User: The target is bacterial D,D-heptose 1,7-bisphosphate phosphatase: MENQAGFGGLNIMKNEKNKCVFLDRDGVLIKDVSYLKNPDDIFILPGTIDALKYFKINGFLLIIVTNQAGIAKGFFNMDDLAAVNGRLLKIYESVGIAIDDLYFCPHHENGIVEPYNIKCACRKPNTEMIMNGVRKFGIDVGKSFMVGDKDSDIILAKNSGLSSFYVRNSMYEHDESIIPDFYVRDLKEVSQIIANLV

The starting nanobody, numbered sequentially, is: QVQLQESGGGLVQPGGSLRLSCAASGFTFSKQEMYWVRQAPEKGLEWVSVITHIGNKTYYADSVKGRFTVSRDNAKNTLYLQMNSLKPEDAAQYYCAKDSLPPDGSDKLVRGQGTQVTVSS

Modelled complex:
């Protein structure tokens, strides 16, 4: 249970010593196929496994944060999501990558499936998923990053004090007034840029 | 400014067909998944169908599956709904729609004025 009111407004006792790469799932780690339901449709994007290994070797926690409004819209259910995410984590485990945590938001206020058709605090760009990870793992947001392919990921990073990587060539329209810290083509470029920052 | 303009509604007998169109402007149509939603009197909005931005996946509410077909023409910025085997329970105001992302994180459904479908025996 979250109990941190005002967490974003107070730099609470910087015992946070961990750095993290927060990662969107679709369009960053795996191909975005819209409303992914079947684990057999997972397609790992090129260069991502090497980038994730680089992040772990260099002391970053890896946390996935993903909006999954398909549940609220009725395109798949919680069991389907668990199967997809579980398969993805097993794939990473098989190549020596331990994802430290995974957060998802099943909500959409215009959805049709109760109880998921609500306005919530977890759907990006709201910060609840990030704050849960920061509290659980003692994350220093100033040394940490958010990687996403949507404007909501950039806004999430700003709201959370994270540096942002925006993955271009997204299927989604980008508002050029919403400016990330870095534009990249893929997660491999993220790892290259981070290597030059350290 | 986003503009969505639905057309093609009307009065039809049970078992009949209608084809709805939605002309879109004010955004990059080919980068948006698009929806048909409907609202009958005294009821909330009901999702009818969705089509992905390039048109390679479609999804339908169970109540219309097998009878309705959503399609899009990205060169013409137009969304379509072919409605066959219409039933009285299909009578509603039909809207084409898309999501937007407001700063407060709420997904807002952007829709046009709608087009009325009436099915009477």
């Amino acid at each position: 249970m979250e109990n941190q009111a005002g967490f974003g407004g107070l730099n609470i006792m910087k015992n946070e010593k961990n750095k993290c790469v927060f990662l969107d799932r679709d369009g960053v780690l795996i191909k975005d196929v819209s409303y992914l339901k079947n684990p057999d449709d997972i397609f790992i994007l090129p260069g991502t496994i090497d980038a994730l290994k680089y992040f772990k070797i260099n002391g970053f926690l890896l946390i996935i944060v993903t909006n999954q409004a398909g549940i609220a819209k009725g395109f798949f259910n919680m069991d389907d999501l668990a199967a997809v995410n579980g398969r993805l984590l097993k794939i990473y485990e098989s190549v020596g990558i331990a994802i430290d945590d995974l957060y998802f938001c099943p909500h959409h206020e215009n959805g049709i499936v109760e109880p998921y058709n609500i306005k919530c605090a977890c759907r990006k760009p709201n910060t609840e998923m990030i704050m849960n990870g920061v509290r659980k793992f003692g994350i220093d947001v100033g040394k940490s990053f958010m990687v996403g392919d949507k404007d909501s990921d950039i806004i999430l990073a700003k709201n959370s004090g994270l540096s942002s990587f925006y993955v271009r060539n997204s299927m989604y329209e980008h508002d050029e007034s919403i400016i990330p810290d870095f534009y990249v083509r893929d997660l491999k470029e993220v790892s290259q840029i981070i290597a030059n920052l350290v | 400014q986003v503009q969505l303009q639905e057309s093609g509604g009307g009065l039809v007998q049970p078992g009949g067909s209608l084809r709805l169109s939605c002309a879109a402007s004010g955004f990059t149509f080919s980068k948006q998944e698009m929806y048909w939603v409907r609202q009958a009197p005294e009821k909330g909005l009901e999702w009818v169908s969705v089509i992905t931005h390039i048109g390679n996946k479609t999804y339908y509410a169970d109540s219309v599956k097998g009878r309705f077909t959503v399609s899009r023409d990205n060169a013409k910025n137009t969304l379509y709904l072919q409605m066959n085997s219409l039933k009285p329970e299909d009578a509603a105001q039909y809207y084409c729609a898309k999501d937007s992302l407001p700063p407060d994180g709420s997904d807002k459904l952007v829709r046009g004025q709608g087009t009325q479908v009436t099915v009477s025996s």

Expert: All structures and binding effects here are computed predictions, with no laboratory measurement behind them.

User: In the first round, does the p.Tyr35His + p.Tyr59Phe variant hold the target more tightly?

Expert: Seemingly not; its predicted grip loosens. Binder Tyr35 originally hydrogen-bonds to target Lys73, and binder Tyr59 to the target's Ser34 backbone. Both hydroxyls disappear, which may matter, but the variant cannot be placed reliably. The starting design remains the current lead.

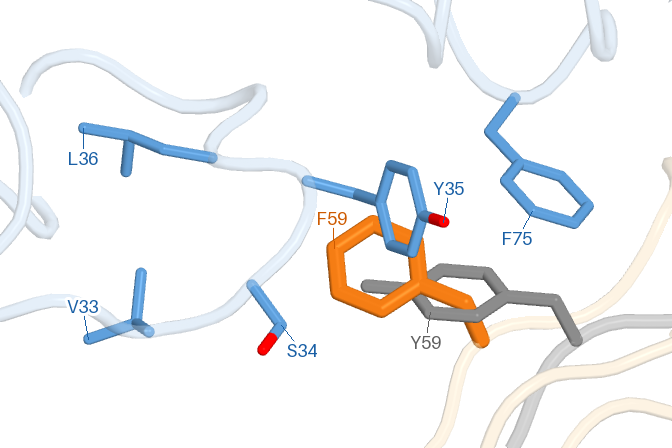
The p.Tyr59Phe edit, old side chain gray and new orange, with target residues including Ser34, Tyr35 and Phe75 in blue. Only one of the repeated predictions is pictured each time, with dashes for its possible hydrogen bonds; the text counts only contacts that most of the models share.

User: Does p.Asn56Gly + p.Asp99Glu reduce affinity?

Expert: No, predicted affinity increases greatly, making this the current lead. In CDR3, Glu99 keeps aspartate's salt bridge to target Lys73 and hydrogen bond to His108. CDR2 position 56 makes no stable contact either way, but its neighbors Thr52, His53 and Ile54 gain contacts with target Ser34, Met171 and Asp32, respectively. Glutamate's reach, glycine's flexibility or both may help.

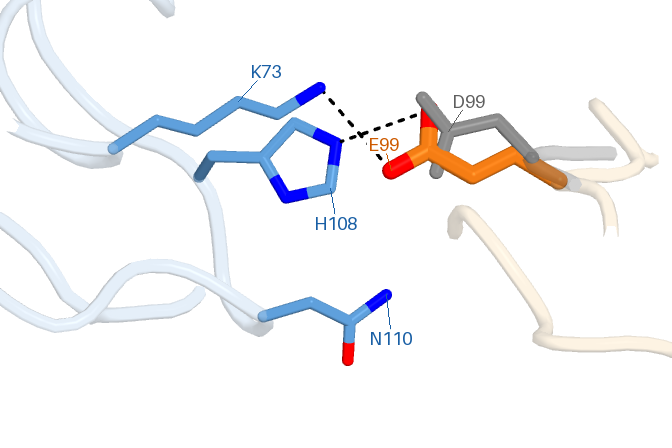
The p.Asp99Glu edit with target Lys73, His108 and Asn110.

User: What happens to affinity with p.Tyr59Val + p.Glu99Asp?

Expert: Predicted affinity falls sharply. Valine still touches target Phe75 but loses target Tyr35, probably for lack of a broad ring. Binder Asp99 keeps the salt bridge, though its shorter reach may also cost something.

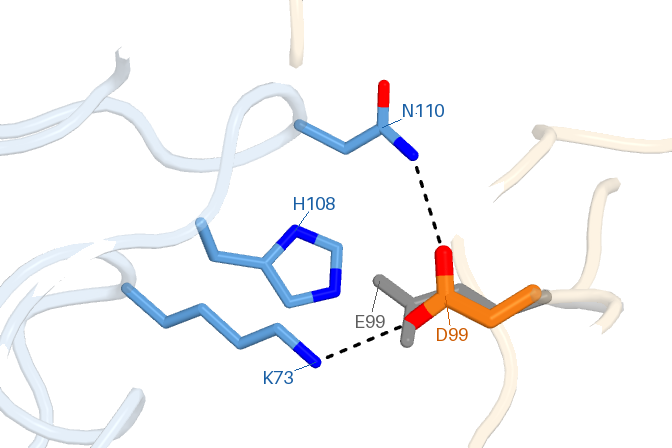
The p.Glu99Asp edit with target Lys73, His108 and Asn110.

User: Is p.Val50Ile + p.His53Asp likely to make the binder stickier?

Expert: No, it is predicted to be far less sticky. Binder position 50 loses target Phe75. Histidine lies against target Met171 and Tyr172 and hydrogen-bonds to the Met171 backbone, whereas aspartate only grazes Met171. Neighboring Ile54 also loses packing, suggesting a wider disturbance of CDR2.

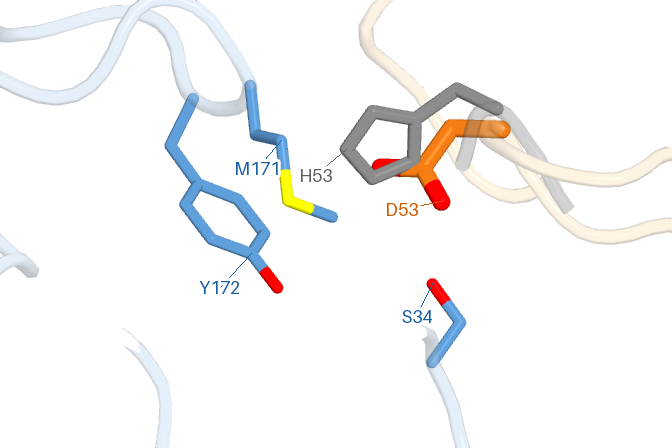
The p.His53Asp edit with target Ser34, Met171 and Tyr172.

User: My colleague thinks p.Ile54Leu + p.Pro103Thr binds more poorly than the current lead. Is that true?

Expert: Yes, much more poorly in the predictions. Binder Ile54 nestles against target Asp32, Val33, Met171 and Tyr172, while leucine finds no lasting contact. Binder Pro103 has only glancing contacts to lose, so isoleucine's branching may be the larger factor.

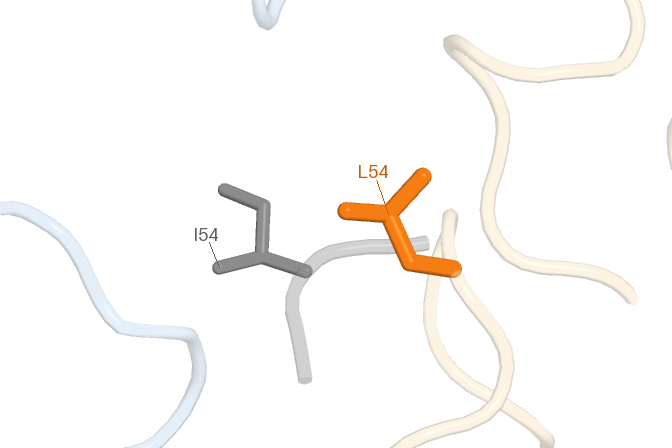
The p.Ile54Leu edit, with the old binder overlaid on the new pose.

User: Is p.Tyr59Asp + p.Asp104Arg a gain or a loss for binding?

Expert: A large predicted loss. Binder Asp59 retains target Phe75 but loses target Tyr35, and a small charged group probably suits these aromatics poorly. Binder position 104 gives up a faint contact with target Asn126.

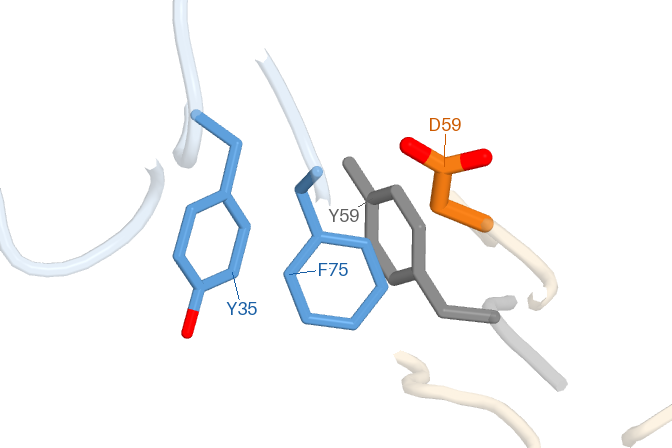
The p.Tyr59Asp edit with target Tyr35 and Phe75.

User: Does the p.Ile54Glu + p.Tyr59Met variant hold on more tightly?

Expert: Seemingly not; its modelled grip loosens. Glutamate loses isoleucine's packing, perhaps partly through repulsion from target Asp32. Methionine keeps target Phe75 but trades target Tyr35 for Gly74.

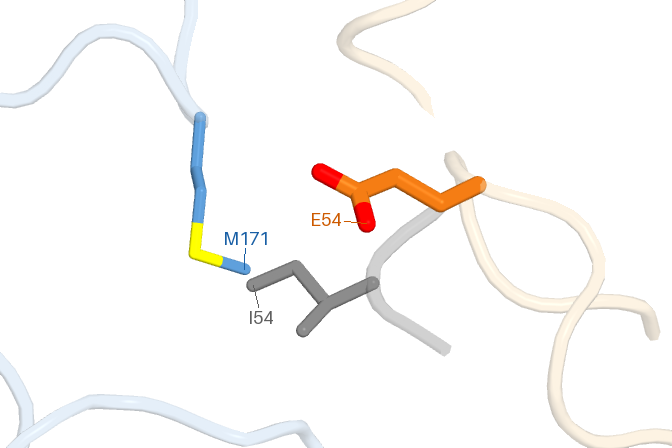
The p.Ile54Glu edit with target Met171, the old binder overlaid on the new pose.

User: Does p.Ile54Gln + p.Glu99Thr reduce affinity?

Expert: Yes, computed affinity drops steeply. There is no dependable pose to interpret, but the edits remove both a hydrophobic CDR2 side chain and the charge that pairs with target Lys73.

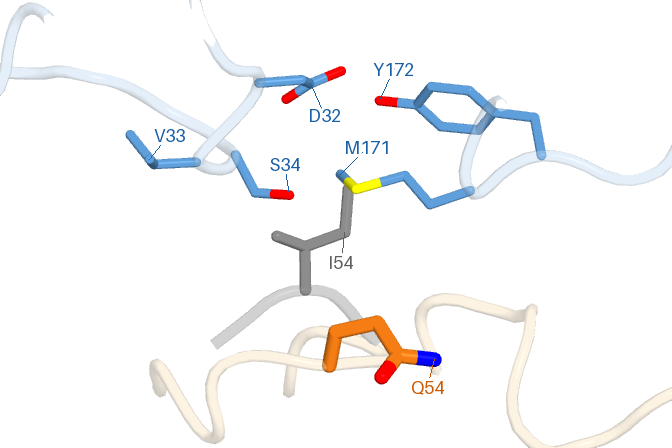
The p.Ile54Gln edit with target Asp32, Val33, Met171 and Tyr172.

User: What happens to affinity with p.His53Met + p.Ser106Leu?

Expert: It is predicted to fall sharply. Methionine preserves packing against target Met171 and Tyr172 but loses the backbone hydrogen bond, and adjacent binder Ile54 sheds contacts. Leucine cannot replace serine's hydrogen bond to target Lys119. Either polar loss could matter.

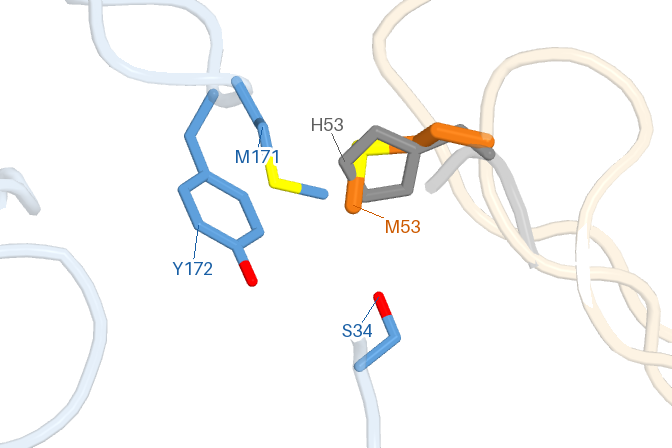
The p.His53Met edit with target Ser34, Met171 and Tyr172.

User: Is p.Ile54Tyr + p.Leu101Tyr likely to make the binder stickier?

Expert: No, it is expected to be much less sticky. Binder Tyr54 keeps only target Met171, suggesting that the ring fits poorly. Binder Tyr101 exchanges packing against target Pro125 and Ser152 for a hydrogen bond to Asp151.

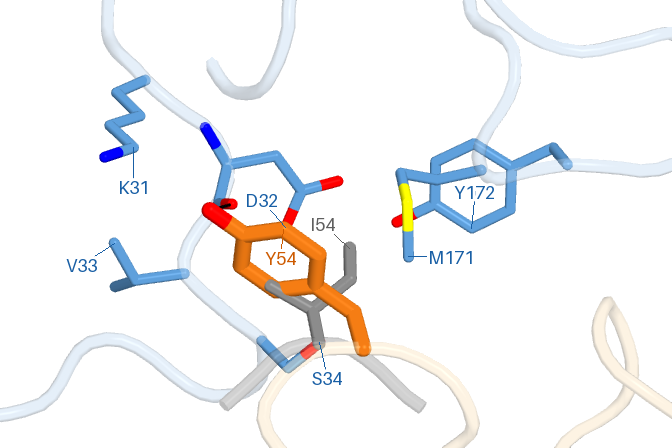
The p.Ile54Tyr edit with target Asp32, Val33, Met171 and Tyr172.

User: Does p.Val50Leu + p.Tyr59Trp bind more poorly, as my colleague suspects?

Expert: Yes, predicted binding is far weaker. Both new side chains touch target Phe75, but tryptophan trades target Tyr35 for Ile112, and the binder's framework Trp47 loses Phe75. The added bulk may crowd this patch.

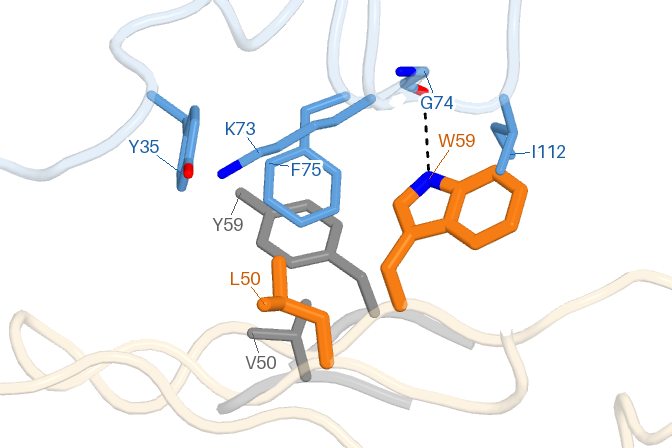
The p.Val50Leu + p.Tyr59Trp edits with target Tyr35, Phe75 and Ile112.

User: Is p.His53Asn + p.Glu99Asp a gain or a loss?

Expert: A large computed loss. Asparagine keeps the hydrogen bond to the target's Met171 backbone but lacks histidine's packing. Aspartate keeps the bridge to target Lys73 but loses His108. The surviving polar links alone appear insufficient.

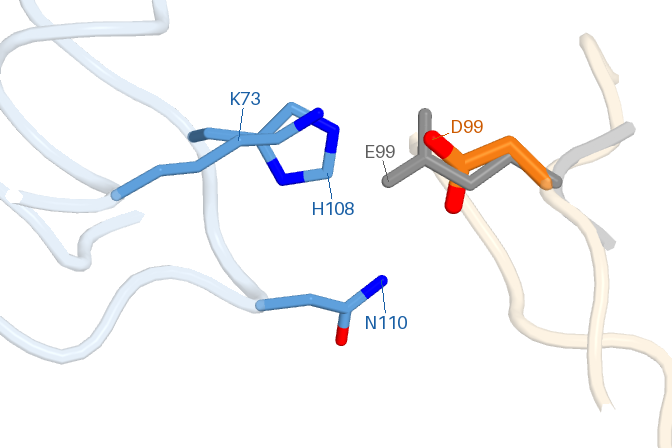
The p.Glu99Asp edit with target Lys73, His108 and Asn110.

User: Does the p.Tyr59Arg + p.Pro103Thr variant hold on more tightly?

Expert: Seemingly not; its predicted grip weakens. Arginine keeps target Phe75 and hydrogen-bonds to the Gly74 backbone, which may not repay the loss of target Tyr35. Binder position 103 stays marginal.

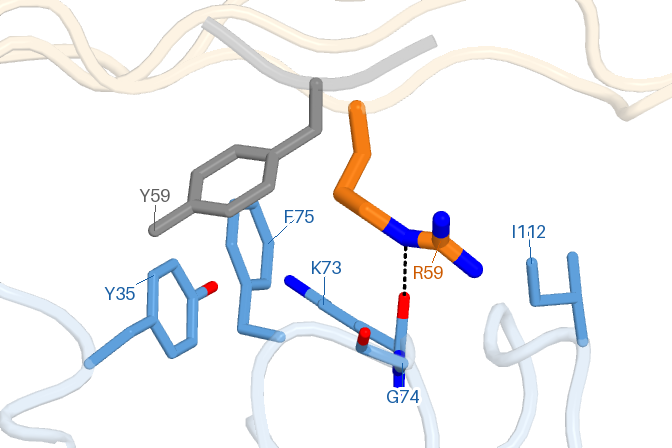
The p.Tyr59Arg edit with target Tyr35, Gly74 and Phe75.

User: Does p.Ile54Leu + p.Tyr59Gln reduce affinity?

Expert: Yes, modelled affinity decreases. Leucine again loses isoleucine's packing, while glutamine leaves target Tyr35 and bonds to the Gly74 backbone. The binder also shifts on the target, making the cause harder to assign.

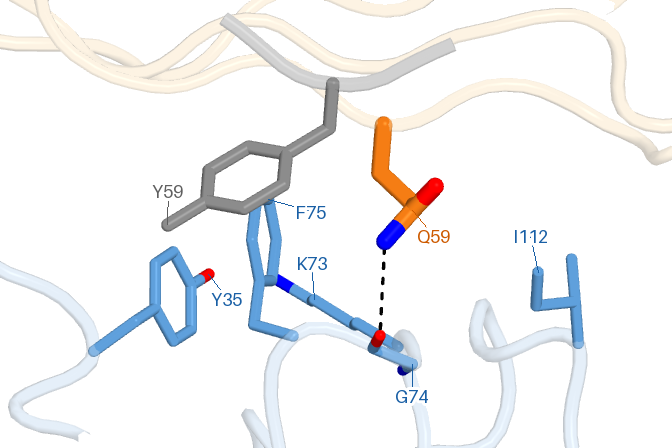
The p.Tyr59Gln edit with target Tyr35, Gly74 and Phe75.

User: What happens to affinity with p.Glu99Arg + p.Leu101Tyr?

Expert: Predicted affinity falls heavily. The pose is too uncertain to read contacts from, but replacing the acidic partner of target Lys73 with a positive charge plausibly turns attraction into repulsion.

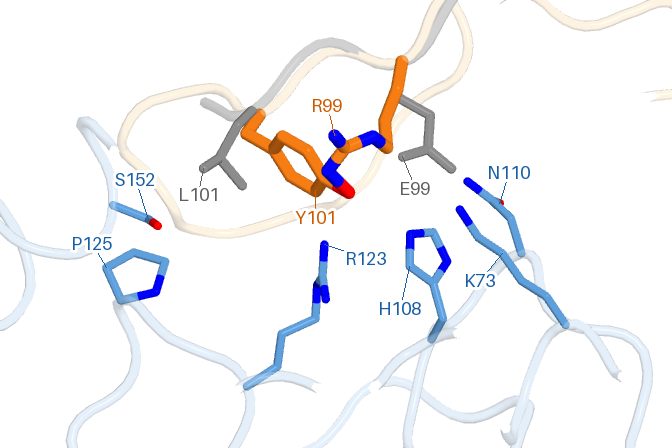
The p.Glu99Arg + p.Leu101Tyr variant overlaid on the earlier pose, with target Lys73, His108, Pro125 and Ser152.

User: Is p.Thr28Lys + p.Asp107Gly likely to make the binder stickier?

Expert: No, predicted stickiness is about unchanged. Lysine loses threonine's side-chain hydrogen bond to target Glu173 but keeps the backbone one. Glycine gives up target His108 and the salt bridge to Arg123. Binder Glu99 now pairs with that arginine, possibly compensating. Neither edit is kept.

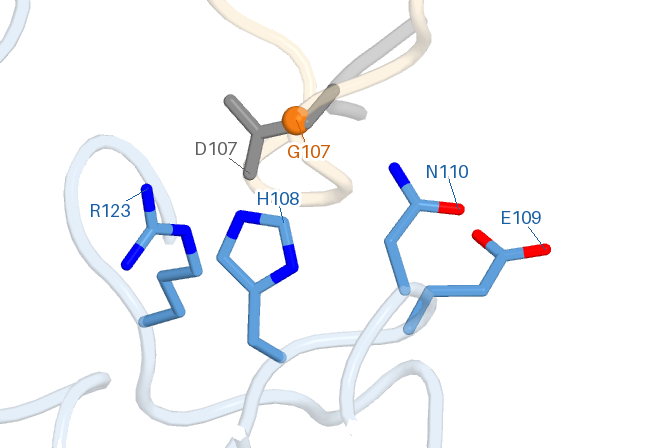
The p.Asp107Gly edit with target His108, Glu109, Asn110 and Arg123.

User: My colleague expects p.Thr52Leu + p.His53Trp to bind more poorly. Do you agree?

Expert: Yes, computed binding is much poorer. Leucine loses target Ser34, while tryptophan loses target Tyr172 and the Met171 backbone bond. Binder Lys31 also comes away from target residues 171 to 173, suggesting that the larger side chains obstruct a close fit.

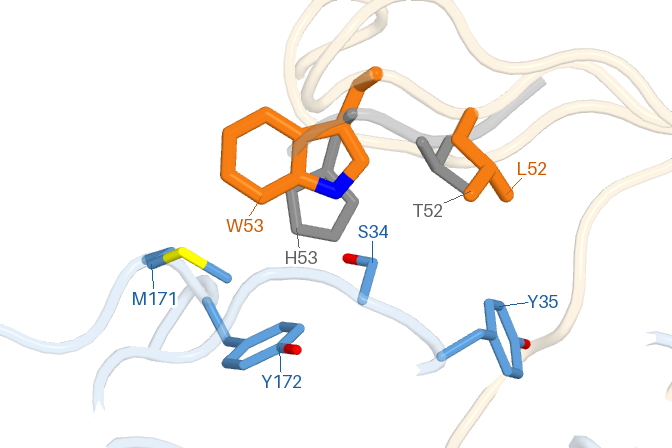
The p.Thr52Leu + p.His53Trp edits with target Ser34, Tyr35, Met171 and Tyr172.

User: Is p.Leu101Glu + p.Leu109Tyr a gain or a loss?

Expert: A predicted gain, and it becomes the current lead. Binder Tyr109 rests against target Asn110, which leucine only brushes, and binder Glu99 and the Asp107 backbone gain hydrogen bonds to it. Binder Glu101 loses leucine's contacts with target Pro125 and Ser152. Closer engagement of Asn110 may outweigh that, though this round cannot separate the edits.

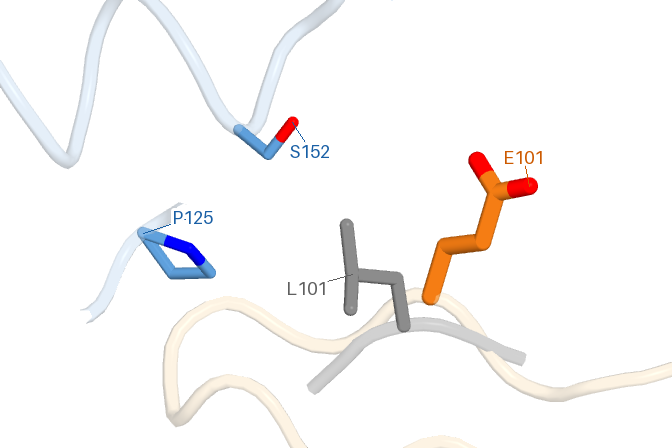
The p.Leu101Glu edit with target Pro125 and Ser152.

User: Which design is best overall, and what does this target want?

Expert: The best carries p.Asn56Gly + p.Asp99Glu + p.Leu101Glu + p.Leu109Tyr and is predicted to bind far better than the start: QVQLQESGGGLVQPGGSLRLSCAASGFTFSKQEMYWVRQAPEKGLEWVSVITHIGGKTYYADSVKGRFTVSRDNAKNTLYLQMNSLKPEDAAQYYCAKESEPPDGSDKYVRGQGTQVTVSS

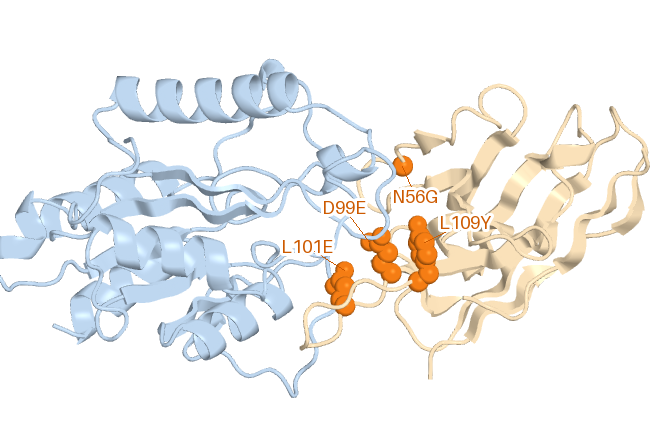
The final complex, target pale blue and binder pale orange, with side chains that differ from the start as orange spheres.

In CDR3, the predictions favor glutamate at 99, reaching target Lys73, His108 and Asn110, and tyrosine at 109 against Asn110. Their respective companions, binder Gly56 and Glu101, make no stable contact but may contribute indirectly.

In CDR2, they favor compact Val50 against target Phe75 and Thr52 against target Ser34 and Tyr35. Binder His53 supplies both ring packing and a hydrogen bond at the target's Met171 loop, beta-branched Ile54 spans that loop and target Asp32 and Val33, and aromatic binder Tyr59 covers both target Tyr35 and Phe75.

Binder positions 28 and 107 tolerate the one pair of edits tried. Because all edits come in pairs, individual preferences remain inferences, but the predictions argue against adding bulk at binder positions 50, 52 or 53, replacing His53, Ile54 or Tyr59, and shortening, neutralizing or reversing the acid at 99.